Mutating a nanobody against an IclR family regulator

The target is an IclR family transcriptional regulator from an unclassified Rhodococcus, possibly a single domain of it: MSIAHGSDESVPSAVVDRVALVVGVFRDHTRLTLTEVSRLTGIPRTSTLRMIERLVRLGWLRRVDGGYELGPSLAEIGALALYRAGLDASVTSLLSELHHSTGHIVHMGVLDGRDVLYLHKVGGTSEHGIMTRAGSRVPARSSTIGKAILSAAGVAHRIGDRGVAFGSCPTGFSCIGARVGLLAGAEVGISVTAPSGDIRFDRRDAAPVRMAAAAIGQYLSTVAPPSPR

The binder is a nanobody, which starts as: QVQLVETGGGLVQPGGSLKLSCAASGSISNAFAMGWYRQAPGKQRELVATMLGKHFTVSEDSVKGRFTISRDNAKNTVYLQMNSLKPEDTAVYYCNALYMRRGAQDYWGQGTQVTVSS

In silico complex, binder last:
Amino acid sequence: MSIAHGSDESVPSAVVDRVALVVGVFRDHTRLTLTEVSRLTGIPRTSTLRMIERLVRLGWLRRVDGGYELGPSLAEIGALALYRAGLDASVTSLLSELHHSTGHIVHMGVLDGRDVLYLHKVGGTSEHGIMTRAGSRVPARSSTIGKAILSAAGVAHRIGDRGVAFGSCPTGFSCIGARVGLLAGAEVGISVTAPSGDIRFDRRDAAPVRMAAAAIGQYLSTVAPPSPR
Amino acid sequence: QVQLVETGGGLVQPGGSLKLSCAASGSISNAFAMGWYRQAPGKQRELVATMLGKHFTVSEDSVKGRFTISRDNAKNTVYLQMNSLKPEDTAVYYCNALYMRRGAQDYWGQGTQVTVSS
């Protein structure tokens, strides 16, 4: 029988890694049973149950009919993290104004490894059947946010010329993405999405998203949260 | 249809100041972006500073800290306060308003000349 290393003390890195796996499987699933969590994580069922019960007590998960869902303590921590990093009422108001002015779906996303993680969306999925939402991930190389961030690396640009990318999303949709800059040390971008007939891939139709991205980027570089007036 | 009229240009020595005004014939509170571009002889028109929505401003790095954009919605007027002027700021300055409903709709003023020379 092998002895685990490090006994005086602290075994918490292995536990923290397992907690991260358990919480992480809910990224792609709204509700999961104990058995499904054990299967998706590869953690034995009895260990999974102990961790889930603790996470429920902490409010990180919640028990619902038919399984478990992410809990309110994670929502609180996530909202505070985003707000304190600069995704505040001023930024979300500008994203809403971009949506209202263009009629297009607006996403804000962060580059995380090889993916873009969406942080904010304006414009409902019911409008066009677009299923993305805050918390969704897409491969960076196939998203206009990811393309815009990656193509802007290491190039000095005038305002309005910063990394813009054009692309086709699901069949019949077009996107224009633009790099914002850093949010809590991670690269961020925004995009507009609409049926392909409603967006042209030119300087005119790119201007609103490019200018909004530049404005948010400059705002984030100087941030103290603005007064609500 | 919105008409934009710039005033306040002129000749100024390096280090001096000017304040440009852009009076709009209609409401500017509904513009997505409103601000200033400039075009020096032989150059493409470039963005100088603009206001987006209610809370955001964007300025070119070369004018940051020296130029300040502001607006008065009651007078339908946008201002550009230009301080610490340099010869490279010499250009025609244009006011622009961008409205986005039913596609992007740009409105431009006639321009006002700013000349910075000793």
């Amino acid at each position: 029988m092998s002895i685990a290393h490090g006994s005086d003390e602290s075994v918490p890195s292995a536990v923290v890694d397992r907690v991260a796996l358990v919480v992480g499987v809910f990224r792609d699933h709204t509700r999961l049973t104990l058995t499904e969590v054990s299967r998706l994580t590869g953690i034995p069922r009895t260990s999974t149950l102990r961790m889930i019960e603790r996470l429920v007590r902490l409010g990180w998960l919640r028990r619902v009919d038919g399984g478990y869902e992410l809990g309110p303590s994670l929502a609180e921590i996530g909202a505070l993290a985003l707000y304190r990093a600069g995704l505040d009422a001023s930024v979300t108001s500008l994203l809403s104004e971009l949506h209202h002015s263009t009629g297009h779906i607006v996403h804000m996303g962060v580059l995380d490894g090889r993916d873009v993680l969406y942080l904010h969306k304006v414009g409902g999925t019911s409008e066009h059947g677009i299923m993305t939402r805050a918390g969704s991930r897409v491969p960076a190389r196939s998203s206009t946010i990811g393309k815009a961030i990656l193509s802007a690396a290491g190039v000095a640009h005038r305002i309005g010329d910063r990394g813009v990318a054009f692309g086709s999303c699901p069949t019949g949709f077009s996107c224009i993405g633009a790099r914002v800059g850093l949010l809590a040390g991670a690269e961020v971008g925004i995009s507009v999405t609409a049926p392909s007939g409603d967006i042209r891939f030119d300087r005119r139709d790119a201007a609103p998203v490019r200018m909004a991205a530049a404005a948010i980027g400059q705002y984030l570089s100087t941030v103290a949260p603005p007064s609500p007036r | 249809q919105v008409q934009l009229v710039e005033t306040g240009g002129g000749l100024v020595q390096p280090g001096g100041s000017l304040k440009l005004s852009c009076a709009a014939s209609g409401s500017i509170s509904n513009a997505f972006a409103m601000g200033w571009y400039r075009q020096a002889p032989g150059k493409q028109r470039e963005l100088v500073a603009t206001m987006l929505g209610k809370h955001f401003t964007v300025s070119e790095d070369s004018v940051k800290g020296r130029f300040t954009i502001s607006r008065d919605n009651a007078k339908n007027t946008v201002y550009l306060q230009m301080n610490s002027l340099k010869p490279e700021d010499t250009a025609v300055y244009y006011c622009n308003a961008l409205y986005m409903r039913r596609g992007a709709q740009d409105y431009w003023g006639q321009g006002t000349q700013v000349t910075v020379s000793s």

The site is a helical surface running from Ser90 to Thr102 and from Arg204 to Tyr219 of the target. The nanobody's three binding loops, CDR1 to CDR3, cover nonpolar target residues such as Leu94, Pro208, Met211 and Ala215, while its framework reaches target Arg158 and Ile159. Numbering is sequential along each chain and follows no antibody scheme. Every structure and change in binding described here is computed, not measured. Each variant is built on and compared with the working design, the best so far.

The first variant changes binder Leu52 to Phe in CDR2, where the leucine rests against target Met211 and Ala215. Predicted affinity is lower, and the leucine stays. No reliable bound structure emerges, but a rigid ring may be too bulky so close to the helix.

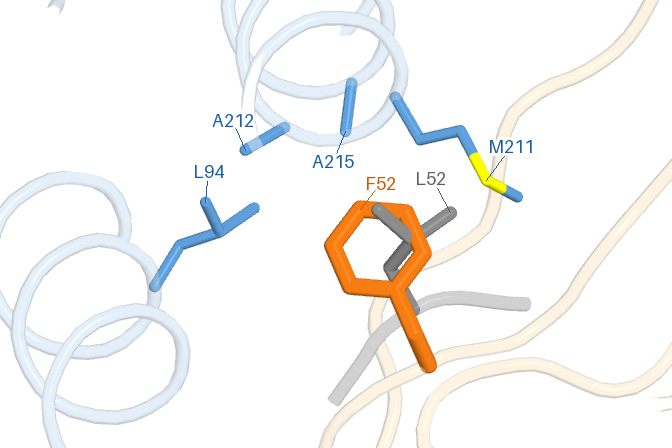
Binder Leu52 to Phe, with the old side chain in gray, the new one in orange, and target Leu94, Met211, Ala212 and Ala215 in blue. Here and below, any dashes link polar atoms that lie close in one sampled model; a bond that most other predictions lack is treated as absent in the text.

Next come binder Phe32 to Arg and Phe56 to Ile. Phe32, in CDR1, touches target Leu98 and Pro208, while Phe56, in CDR2, spans target Ser90, Leu94, Ala215 and Tyr219. The pair is predicted to destabilize the complex greatly and is dropped. The new contacts are uncertain. A charge among nonpolar residues and the loss of a broad ring could both contribute.

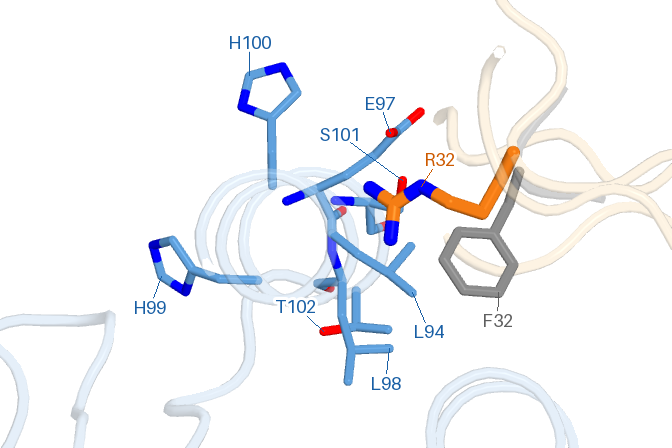
Binder Phe32 to Arg, overlaid on the earlier pose, with target residues including Leu94, Glu97, Leu98 and Ser101.

Binder Phe32 to Thr with Leu52 to Arg replaces the ring on target Leu98 and Pro208 and the leucine on target Met211 and Ala215. The predicted loss is large, and neither is kept. The binder cannot be placed with confidence. Threonine probably covers too little surface, and arginine may bury a charge, but their effects cannot be separated.

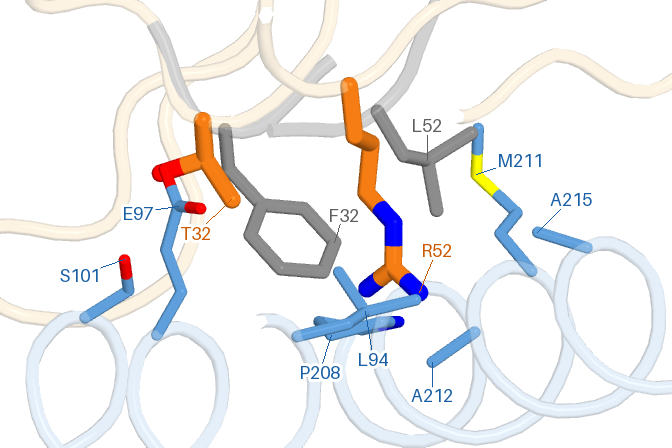
Binder Leu52 to Arg and Phe32 to Thr, overlaid on the earlier pose, near target Leu94, Pro208, Met211 and Ala215.

Another variant combines binder Gly53 to Leu with Ala104 to Ser. The glycine grazes target Glu97, and the alanine, in CDR3, lies against target Arg204 and hydrogen bonds to it through the backbone. Predicted affinity is about the same, so neither is adopted. Leu53 reaches target Leu94 and Glu97, and Ser104 still touches Arg204, but the hydrogen bond goes and binder Leu52 and Phe56 lose target Ala215. Gains and losses may cancel.

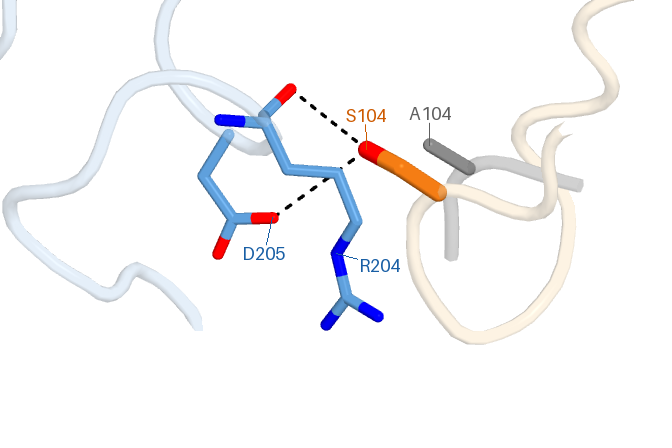
Binder Ala104 to Ser beside target Arg204 and Asp205.

Binder Phe32 to Glu changes only the residue lying on target Leu98 and Pro208. The modelled interaction gets far weaker, and phenylalanine stays. There is no dependable structure to inspect, but here the effect belongs to one position. With the arginine and threonine variants, it suggests that this patch needs a large nonpolar partner.

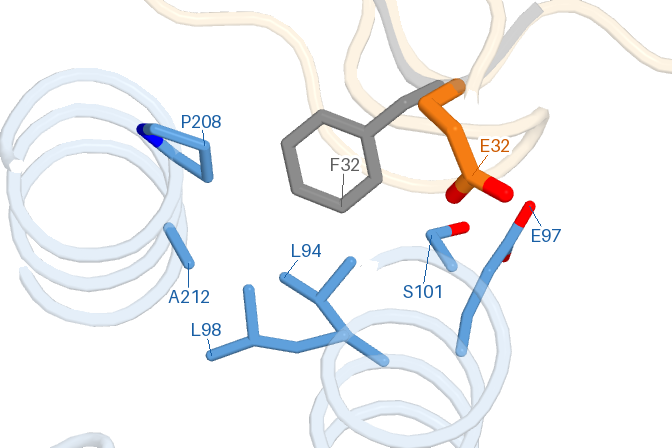
Binder Phe32 to Glu, overlaid on the earlier pose, near target Leu94, Glu97, Leu98 and Pro208.

Binder Val58 to Phe enlarges a CDR2 residue that touches target Ile159, Ala214, Ala215 and Gln218. There is no clear predicted change, and valine stays. The ring keeps the helix contacts but leaves Ile159. Target Arg158 also loses its salt bridge to binder Glu46 and its contact with binder Glu60. The ring apparently fits without finding a new partner.

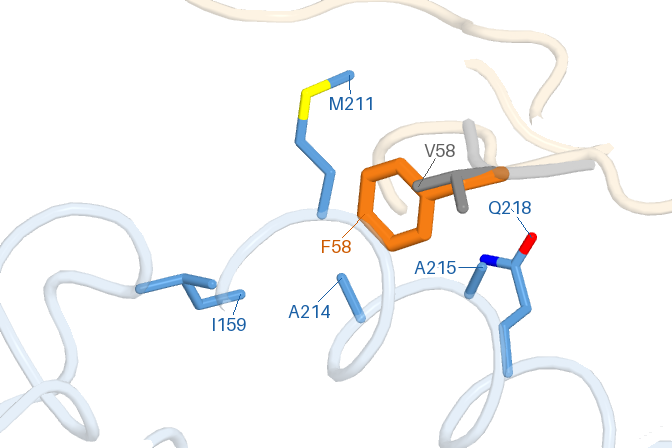
Binder Val58 to Phe with target Ile159, Met211, Ala214, Ala215 and Gln218.

Binder Val58 to Leu replaces the same valine, between target Ile159 and the helix around Ala215. This is predicted to stabilize the complex and becomes the working design. Leucine gives up the same Arg158 and Ile159 contacts as phenylalanine, but adds target Met211 to Ala214, Ala215 and Gln218. Longer than valine and more flexible than a ring, it probably follows the helix surface better.

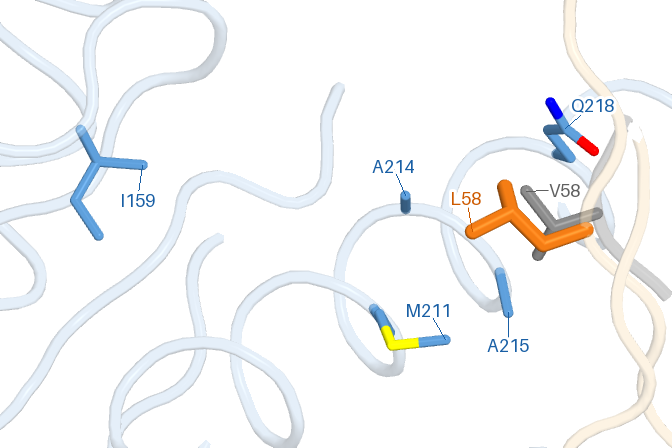
Binder Val58 to Leu with target Ile159, Met211, Ala214, Ala215 and Gln218.

Binder Thr57 to Ile comes with Ala104 to Val. The threonine only brushes target Ala215 and Gln218, while the alanine sits on target Arg204. Predicted affinity is higher, and both are carried forward. Ile57 remains peripheral, near Gln218. Val104 loses the backbone hydrogen bond but touches target Pro208 as well as Arg204, and binder Phe32 gains target Leu94. Added nonpolar contact at 104, which serine does not offer, is a plausible cause, although neither mutation is tested alone.

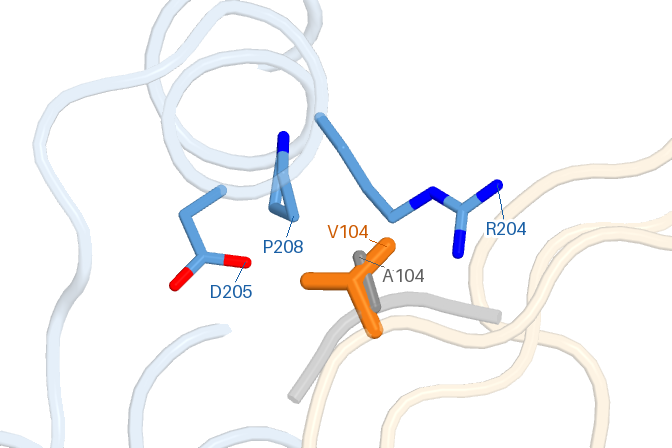
Binder Ala104 to Val beside target Arg204, Asp205 and Pro208.

Binder Met100 to Ala shortens a CDR3 side chain that now touches target Leu98, Ser101, Thr102 and Pro208. The modelled interaction gets stronger, and alanine joins the working design. It retains only Ser101 and Thr102, but binder Arg101 forms a hydrogen bond with target Ser101, backbone to backbone. Binder Phe32 also reaches that serine, and binder Leu52 gains target Ala212. Removing bulk seems to let neighboring residues settle closer, so a side chain with many contacts can still be in the way.

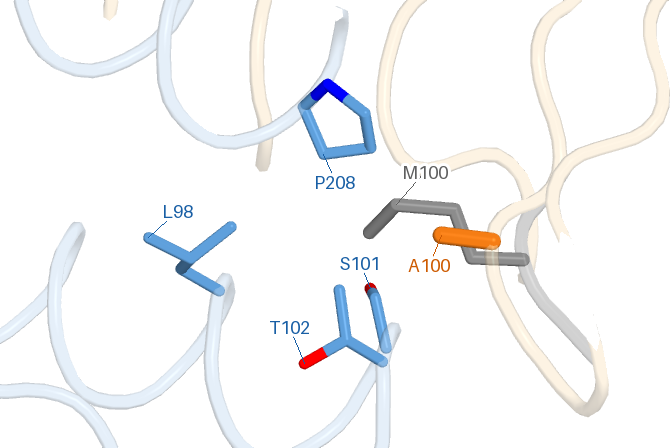
Binder Met100 to Ala with target Leu98, Ser101, Thr102 and Pro208.

In the binder's own CDR3, Leu98 to Met alters a residue that skims target Ala207, Pro208 and Met211. Predicted affinity hardly moves, and leucine is retained. Methionine makes fuller contact with these residues, but binder Leu52 loses target Ala215, which may offset it.

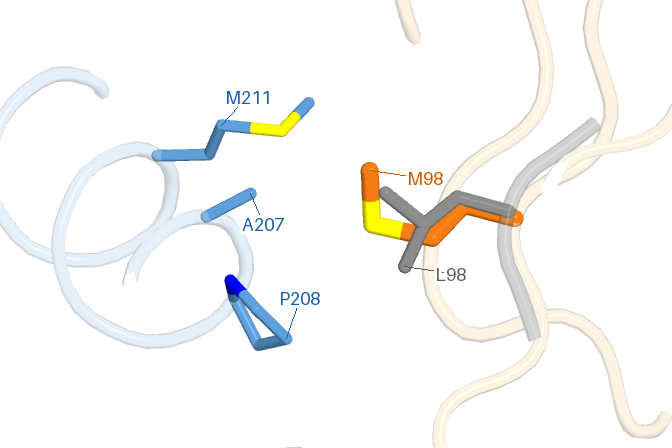
Binder Leu98 to Met beside target Ala207, Pro208 and Met211.

Binder Asn30 to Ser and Gln105 to Arg change loop residues with no lasting hold on the target. The pair brings neither a predicted gain nor a loss and is set aside. Both new residues stay out of the interface, which probably explains the result. Elsewhere, binder Ala33 gains contact with target Met211, and binder Phe56 loses target Ile216.

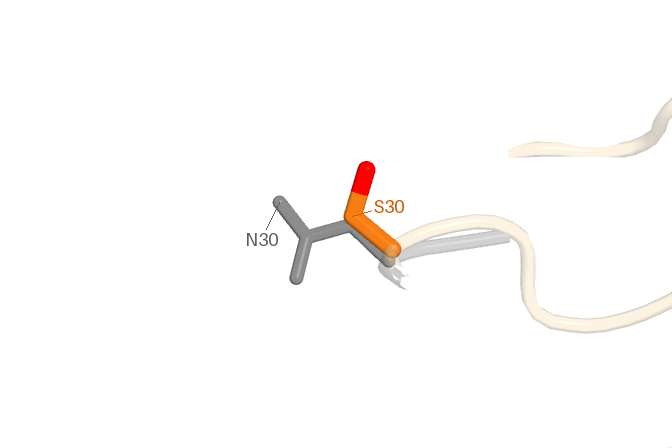
Binder Asn30 to Ser, with no target residue near enough to draw.

Binder Gln105 to Arg is then made alone, again starting from no steady contact. The modelled interaction is about as strong as before, and glutamine stays. The added charge appears to find no partner, and binder Leu52 slips off target Ala215 at no evident cost.

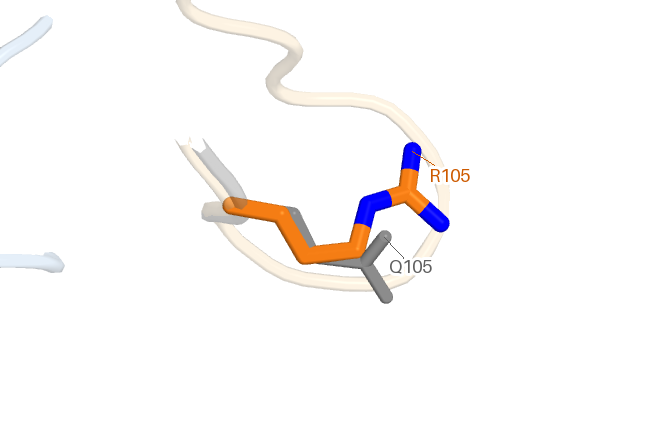
Binder Gln105 to Arg, with no target residue close enough to show.

Binder Met34 to Val, at a CDR1 position out of regular contact, is paired with binder Leu98 to Met, at the fringe of target Ala207, Pro208 and Met211. Predicted affinity is essentially unchanged, and the working design stands. Met98 again closes on those residues as binder Leu52 leaves target Ala215, while Val34 adds no contact, suggesting the same trade as before.

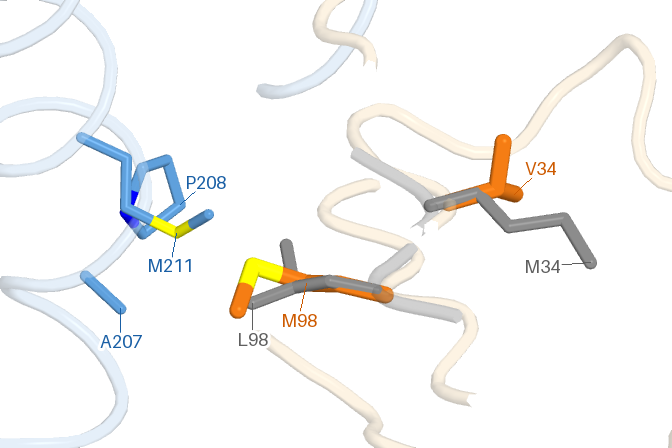
Binder Leu98 to Met and Met34 to Val, with target Ala207, Pro208 and Met211.

Binder Leu52 to Trp and Leu58 to Thr alter two residues that share target Met211 and Ala215. Leu52 also touches target Ala212, and Leu58 touches target Ala214 and Gln218. A large predicted loss follows, so both leucines stay. The pose is unreliable. Tryptophan may crowd position 52, as suspected for phenylalanine, while threonine offers less nonpolar surface at 58.

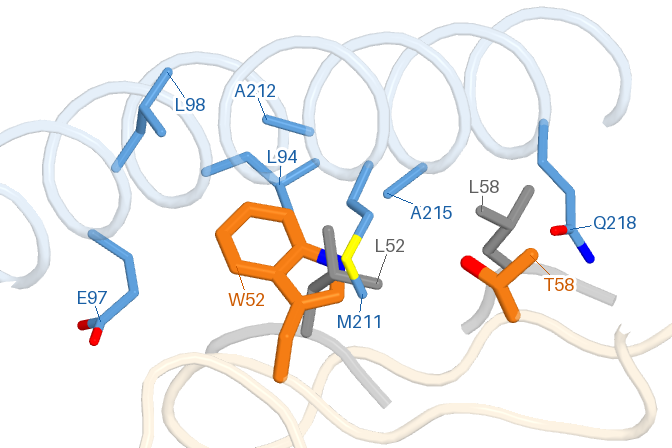
Binder Leu52 to Trp and Leu58 to Thr, with target residues including Leu94, Met211, Ala215 and Gln218.

Binder Met34 to Val by itself changes a residue with no persistent target contact. Predicted affinity stays level, and methionine is kept. Valine makes no such contact either, probably because this position usually points into the nanobody's core.

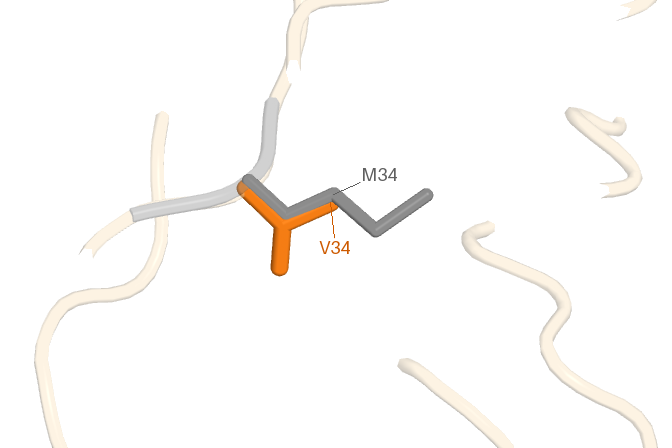
Binder Met34 to Val, with no target residue within drawing range.

Binder His55 to Lys changes a CDR2 residue that does not steadily engage the target. The complex is predicted to be about equally stable, and histidine stays. Lysine just reaches target Ser90, presumably too lightly to matter.

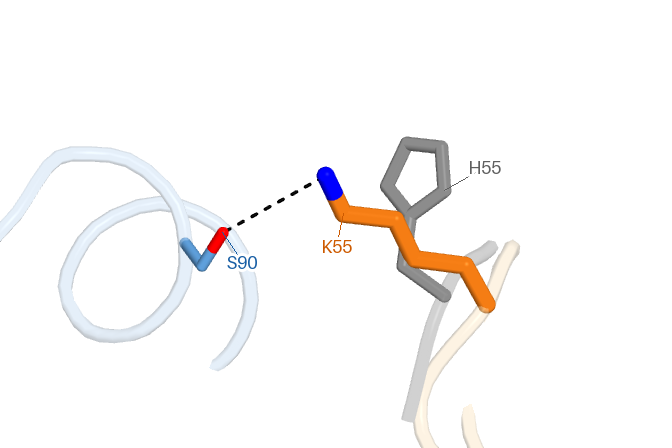
Binder His55 to Lys near target Ser90.

Binder Ala33 to Gly trims a CDR1 residue that by now only grazes target Met211. The modelled interaction changes little, and alanine remains. Glycine loses that touch, binder Leu98 gains target Pro208, and binder Leu52 loses target Ala212 and Ala215. These shifts do not clearly explain the even result.

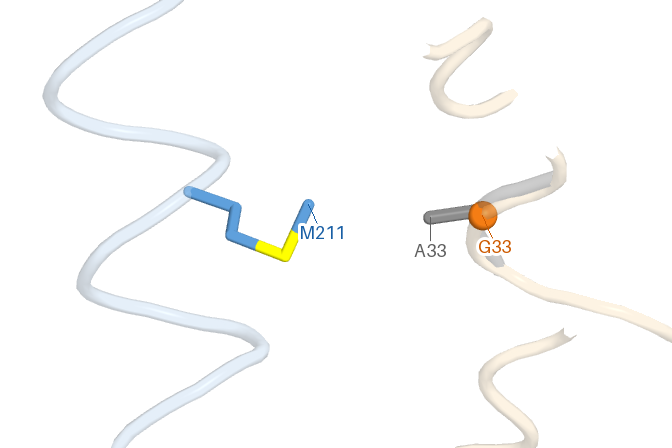
Binder Ala33 to Gly near target Met211.

The best design carries Val58 to Leu, Thr57 to Ile, Ala104 to Val and Met100 to Ala. Its predicted affinity is far higher than at the start, and its interface is modelled with confidence. Its sequence is: QVQLVETGGGLVQPGGSLKLSCAASGSISNAFAMGWYRQAPGKQRELVATMLGKHFILSEDSVKGRFTISRDNAKNTVYLQMNSLKPEDTAVYYCNALYARRGVQDYWGQGTQVTVSS

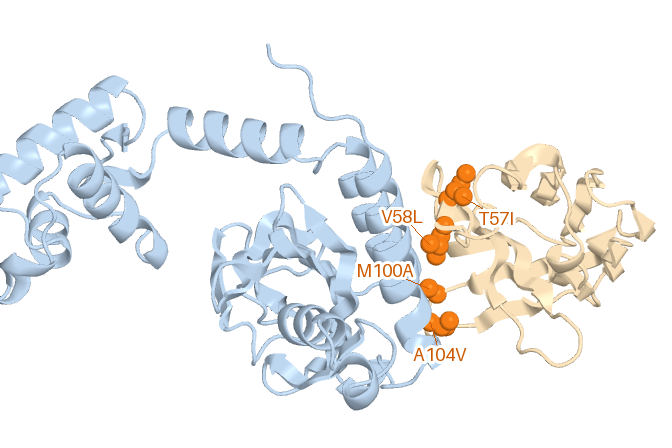
The whole final complex, with the target in pale blue, the binder in pale orange and the mutated side chains as orange spheres.

For this target, the predictions favor nonpolar side chains sized to fit its helices. Binder Phe32 supplies a ring for target Leu94, Leu98, Ser101 and Pro208. Binder Phe56 bridges the helices, from target Ser90, Val91 and Leu94 to Ala215, Ile216 and Tyr219, though it is never mutated alone. Along target Met211 and Ala215, leucine is the preferred residue of those tried at binder positions 52 and 58, and the backbone of binder Ser59 hydrogen bonds to target Gln218. In CDR3, the predictions favor a small residue at 100, which seems to allow the backbone bond to target Ser101, and probably a compact nonpolar one at 104, against target Arg204, Asp205 and Pro208.

They disfavor charge at binder position 32 and an aromatic ring at 52. Paired mutations also warn against threonine at 32 or 58, arginine at 52 and isoleucine at 56. The contacts with target Arg158 appear dispensable, and the changes tried at binder positions 30, 33, 34, 55, 98 and 105 offer no clear predicted gain.